The target is a small protein from Lactococcus, annotated as containing a DNA endonuclease I-HmuI-like NUMOD-like domain, and the sequence used here may be just one domain of it.

Target sequence: MAWSKESREKQSNRFLNPFKVIDYRGEVIAVYKNSVQAEKDGFQSNAIRQVLNGRAKSHKGFTFERISVDEYLEYIGEE

The binder is a nanobody of 113 residues.

Starting sequence: EVQLVESGGGVVQPGGSLRLSCVASRISFDSSAIAWYRQTPGNQRDWLATIAASGSITYADSVKGRFTVSRDNAKNTVYLQMNSLRPEDTALYYCRDIIGGYWGQGTLVTVSS

Computed backbone of the complex, before any changes:
Amino acid sequence: MAWSKESREKQSNRFLNPFKVIDYRGEVIAVYKNSVQAEKDGFQSNAIRQVLNGRAKSHKGFTFERISVDEYLEYIGEE
Amino acid sequence: EVQLVESGGGVVQPGGSLRLSCVASRISFDSSAIAWYRQTPGNQRDWLATIAASGSITYADSVKGRFTVSRDNAKNTVYLQMNSLRPEDTALYYCRDIIGGYWGQGTLVTVSS
């Protein structure tokens, strides 16, 4: 049975663990809803986590900063 | 080697529209995130938007609602549709391959009354 639209949106929000991608100049250049989304663009989830936890300085020349779900929704223009 | 070529810049009146193109070559375009930036003289490049390989898009607050990004993987092209243009949108516009770190040469947009 296919998932309803509301059920899919609810499930998608349950996987929100969003973060900013920050380049070497300190600019925010992307926002991802989770590390799985970032992997599709060539980032590595474990490496992102290591930077977020302070165990690594950078990944592929980028740093990362966790943001609240509300802040993420403002970036993408949704609630 | 990866190459990115922007085009579509020009002179437009306030309130007008332009569509910029970024053509990428020699990359796995369907697995590349492409971002748009702009730069005014004496300033650093400002990020505008990123389109993920998945098609998901993130916009800077300054352009949200006025600019839209799209991609056509068959043509290895990302577009920036700019609407309701203002004089402060006057800048050199660049696209960038985020993971590879490659930049295009830029295309100039002038919004003049």

The site takes in a strand running from I29 to Y32, the loop before it, a helix carrying Q37, K40 and D41, and a patch formed by G42, F43, K60 and F62. Residues are numbered sequentially along each chain, without an antibody numbering scheme. All structures and binding effects here are computed, and none is measured.

At the start, the binder's CDR2 lies along the strand and helix, its CDR3 residues I98 and I99 reach the F43 and F62 patch, and its framework W47 rests on target V28 and I29. Each mutant is compared with its parent, the best design up to that point.

Does A53S, in CDR2, make a better or a worse binder? A better one, the prediction says. The alanine already hydrogen bonds to target D41 through its backbone. Serine keeps that bond and adds one from its hydroxyl, a natural partner for an aspartate. Some CDR3 packing is lost, but binder S54 gains a hydrogen bond to target Q37. This mutant becomes the parent.

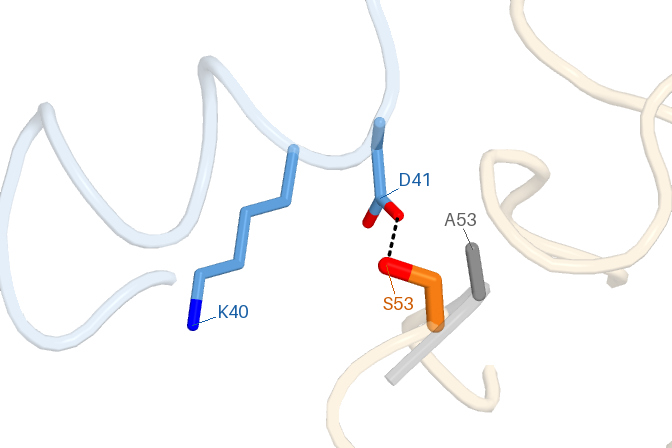
A53S beside target K40 and D41, with the old side chain in gray, the new one in orange and target residues in blue. Throughout, dashed lines are the polar contacts of just the one model drawn; the text counts only contacts that most of the models share.

How does S56Y alter the way the binder recognises the target? Predicted recognition worsens. This CDR2 serine only grazes target Q37 and Y72. Tyrosine reaches far enough to pack against target I76, while binder W47 loses touch with target E27. Making room for the ring may cost more than the new contact returns, and the serine stays.

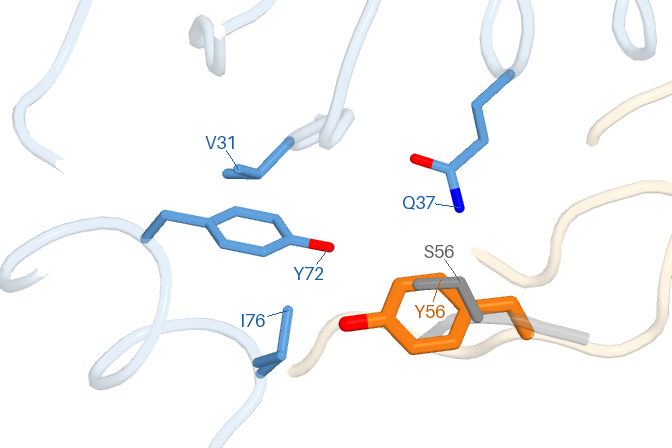
S56Y with target V31, Q37, Y72 and I76.

Should we worry about making S32E and S54L together? Yes, binding is predicted to get much worse. In CDR1, glutamate brushes target D41 as serine did, but brings a like charge. In CDR2, leucine trades the hydrogen bond to target Q37 for packing on K40. Binder T58 also loses contacts with the strand, and the framework gains polar ones with target D23 and R25, suggesting a shifted pose. Either mutation could be responsible, and neither is kept.

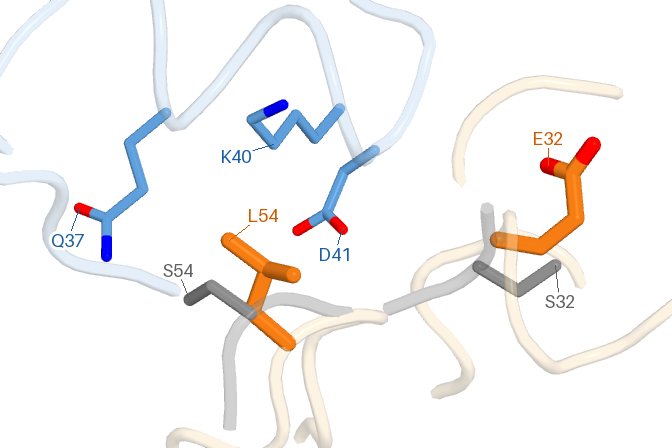
S32E and S54L with target Q37, K40 and D41.

Does A52R push affinity up or down? Down, and a long way, in the prediction. The CDR2 alanine sits just within reach of target Y32 and D41. Arginine packs on both and hydrogen bonds to the backbone of V31, which sounds attractive. But binder S54 loses its bond to Q37, and T58 comes away from A30 and the V31 backbone. The long side chain probably crowds its neighbours out of place, so the parent stands.

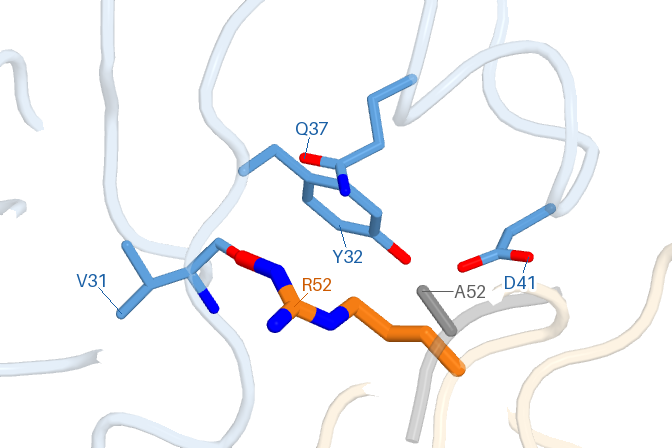
A52R with target V31, Y32, Q37 and D41.

Is the binder better or worse with S54P? It is predicted to be far worse, and is set aside. Serine hydrogen bonds to target Q37, whereas the proline mutant cannot be placed on the target with any confidence. Proline removes the hydroxyl and the backbone NH and restricts the backbone, so it may distort this turn of CDR2.

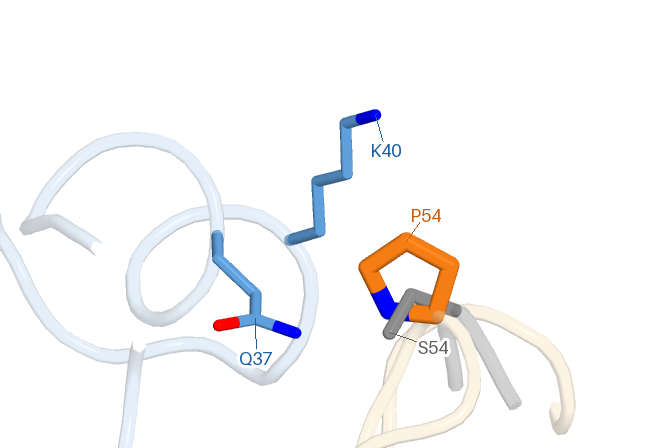
S54P with target Q37 and K40.

What does T58V do to recognition? It improves it, computationally. This CDR2 threonine packs on target A30, V31 and Y75 and hydrogen bonds to the V31 backbone. Valine has nearly the same shape, with a methyl in place of the hydroxyl, and keeps the packing without the bond. These greasy neighbours seem to favor a fully nonpolar partner. Binder Q44 also picks up a hydrogen bond to target R25. T58V is carried forward.

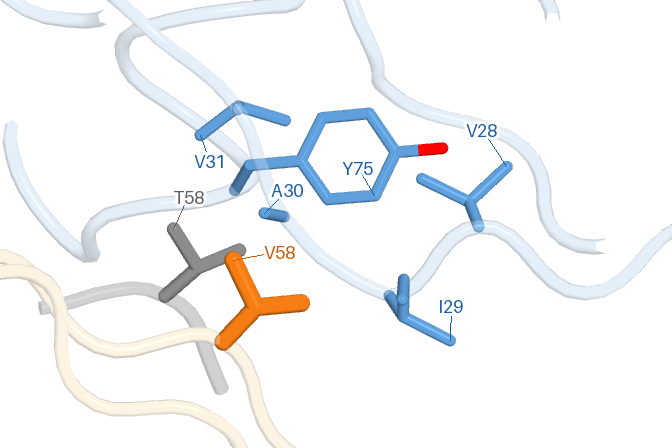
T58V with target V28, I29, A30, V31 and Y75.

Could S32T and S53P together wreck binding? They could: predicted binding falls sharply. In the parent, S32 skims target D41, while S53 bonds to it through both backbone and side chain. The mutant has no reliable pose to inspect. Proline cannot donate either kind of hydrogen bond, making it the likelier culprit, though the mutations are not tested separately. Both are dropped.

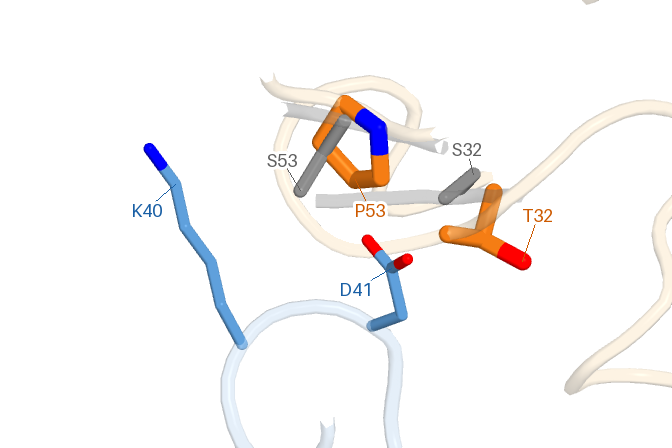
S32T and S53P, laid onto the parent's pose, with target K40 and D41.

Which way does A33L move affinity? Up, according to the prediction. The CDR1 alanine packs only on target D41. Leucine keeps that contact and extends to F43, giving the aromatic ring a hydrophobic partner. Binder I98 regains its packing on target F62, although I99 slips off D41. Leucine appears to fill space that alanine leaves empty, and it joins the parent.

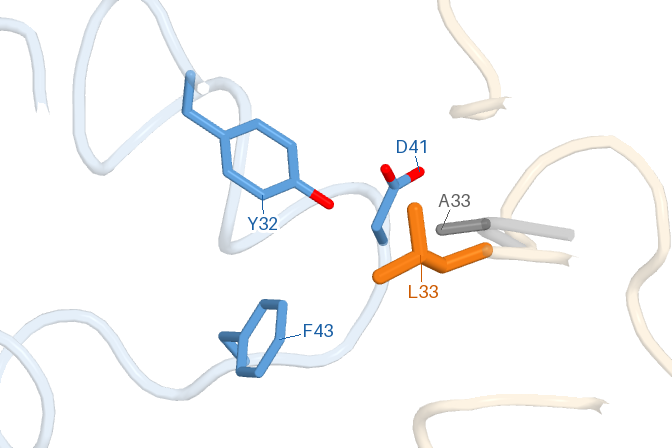
A33L with target Y32, D41 and F43.

Does T50A leave us with a better binder or a worse one? A much worse one, as modelled. The CDR2 threonine hydrogen bonds to the backbone of target I29. Alanine has no hydroxyl and hardly reaches that residue. Binder L33 and S54 gain some packing, but it apparently cannot replace a polar anchor on the strand. Threonine stays.

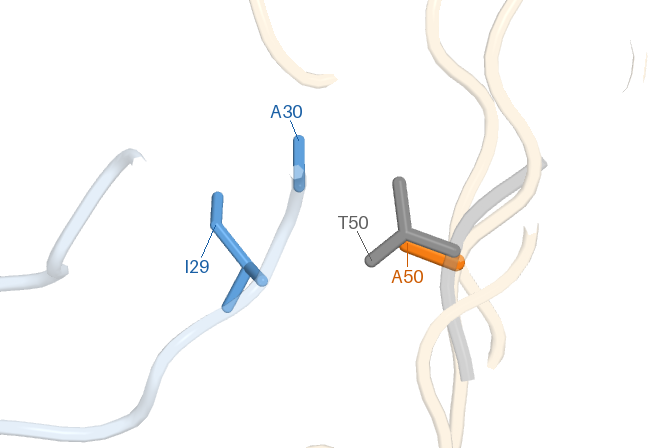
T50A with target I29 and A30.

How do T50Y and I99V together change recognition? Predicted recognition worsens greatly. The parent has T50 bonded to the target I29 backbone and I99, in CDR3, packed on G42, F43 and K60. The mutant settles into no trustworthy pose. Tyrosine may be too long to put its hydroxyl where threonine does, and valine may fall short of the patch, but their effects cannot be separated. The parent is unchanged.

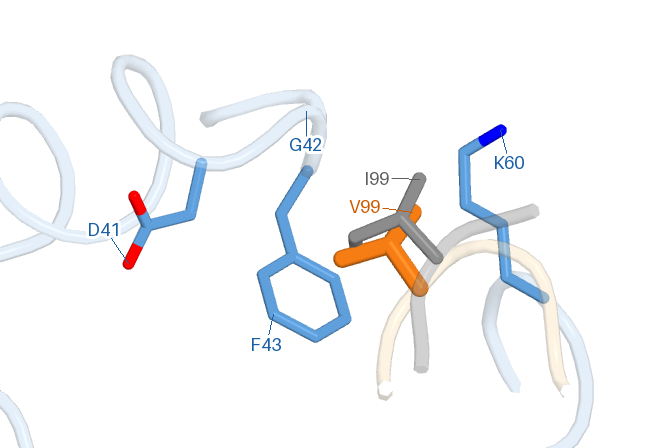
I99V with target D41, G42, F43 and K60.

Is A52T a cause for concern? No, it seems to leave predicted binding alone. Alanine makes only a glancing contact with target D41, and threonine packs on Y32 without disturbing other contacts. Together with the arginine result, this suggests room for a small side chain but not a long one. With no clear gain, alanine stays.

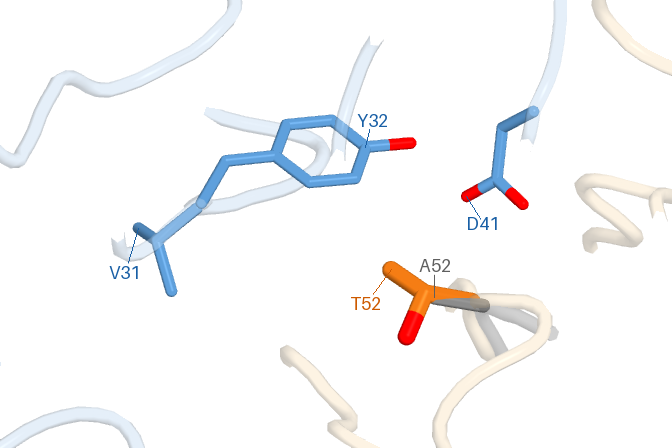
A52T with target V31, Y32 and D41.

Does G55R raise or lower affinity? Neither, the prediction suggests. The CDR2 glycine lies faintly in contact with target E79, so one might hope for a salt bridge. The arginine finds no lasting partner, however, and probably points into solvent. It is not kept.

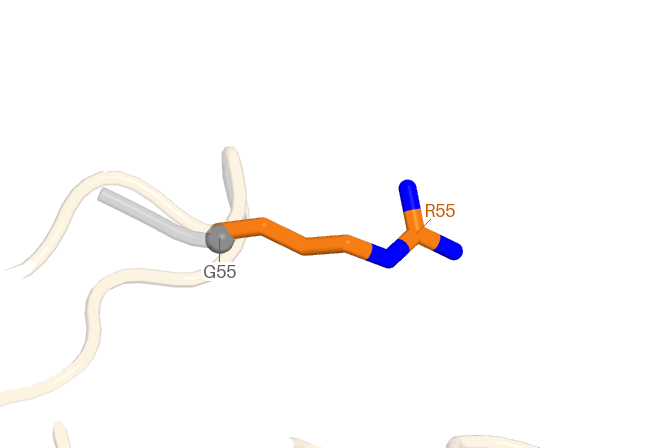
G55R, with no target residue close enough to be drawn.

With V58 and L33 now in place, does S56Y make a better or a worse binder? A worse one, again by prediction. Serine here just brushes target Q37 and E79. Tyrosine packs on V31 and I76, but binder V58 loses its own contact with V31. The ring seems to compete with an existing contact, and it is turned down on this parent too.

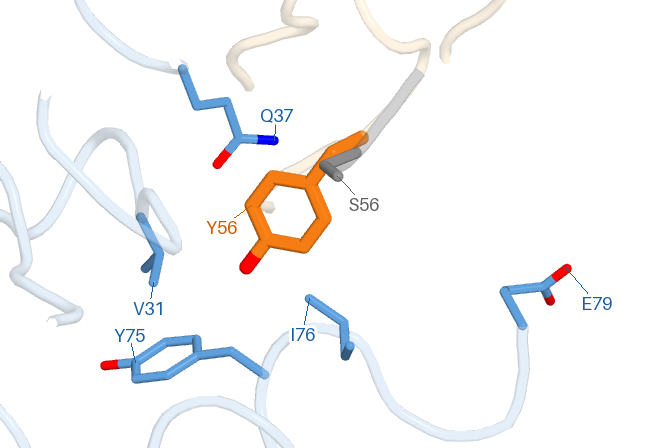
S56Y with target V31, Q37, Y75, I76 and E79.

How does S53D affect recognition? It worsens in the prediction. Aspartate keeps the backbone hydrogen bond to target D41 but loses the side-chain bond that serine makes, and sets one negative charge beside another. Binder L33 also comes off D41, and V58 off V31. This position appears to want a donor facing the acid, so serine remains.

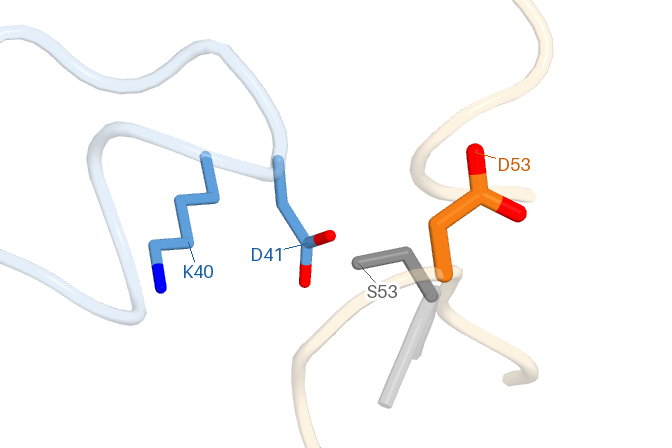
S53D with target K40 and D41.

Is there reason to fear F29L combined with S56T? No, the pair is expected to enhance binding. Binder position 29, in CDR1, has no steady target contact as either phenylalanine or leucine. At 56, light contacts with target Q37 and E79 give way to equally light ones with V31 and I76, and binder S54 gains packing on Q37. These small shifts do not clearly explain the gain, and neither mutation can be credited alone. Both enter the parent.

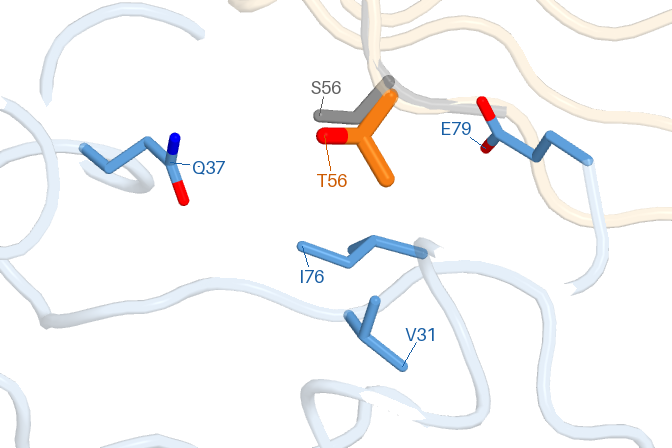
S56T with target V31, Q37, I76 and E79.

Does T50S send affinity up or down? In neither direction, as far as the prediction shows. Serine preserves threonine's hydrogen bond to the target I29 backbone, while a few contacts nearby come and go, including the loss of binder S54's bond to target Q37. Set beside T50A, this suggests that the hydroxyl matters more than the methyl. The parent keeps threonine.

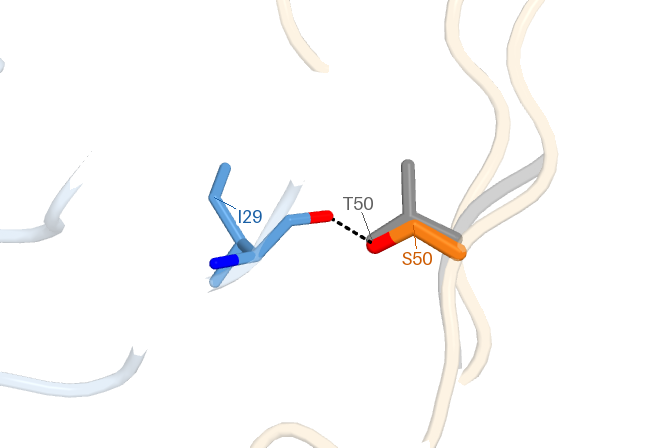
T50S with target I29.

The best design overall carries F29L, A33L, A53S, S56T and T58V. It is predicted to bind far better than the starting nanobody, with a confidently modelled interface.

Final sequence: EVQLVESGGGVVQPGGSLRLSCVASRISLDSSLIAWYRQTPGNQRDWLATIASSGTIVYADSVKGRFTVSRDNAKNTVYLQMNSLRPEDTALYYCRDIIGGYWGQGTLVTVSS

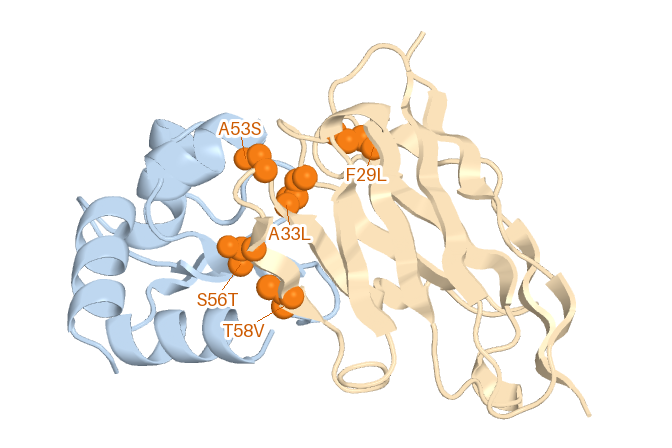
The final complex, with the target in pale blue, the binder in pale orange and the side chains that differ from the start as orange spheres.

So what does this target want from a binder? The predictions favor small hydroxyl side chains at its polar anchors: threonine or serine at binder position 50 for the backbone of target I29, and serine at 53 for D41. Serine at 54 meets Q37, though its hydrogen bond can be lost without a clear penalty.

Around those anchors, they favor medium-sized hydrophobic residues, with valine at 58 on target I29, A30 and V31, and leucine at 33 reaching F43. Binder I98 and I99 cover the patch of F62, G42, F43 and K60. The framework contributes too, with W47 on target E27 and I29, Q44 and R45 bonding to Y24 and R25, and salt bridges from D46 to R25 and from K64 to E78. None of these CDR3 or framework residues is tested on its own.

The predictions argue against removing the hydroxyl at 50, putting an acid at 53 opposite D41, introducing proline into the 53–54 turn, and adding bulk such as arginine at 52 or tyrosine at 56. On this surface, a large side chain that makes new contacts can still lower predicted binding when its neighbours lose theirs.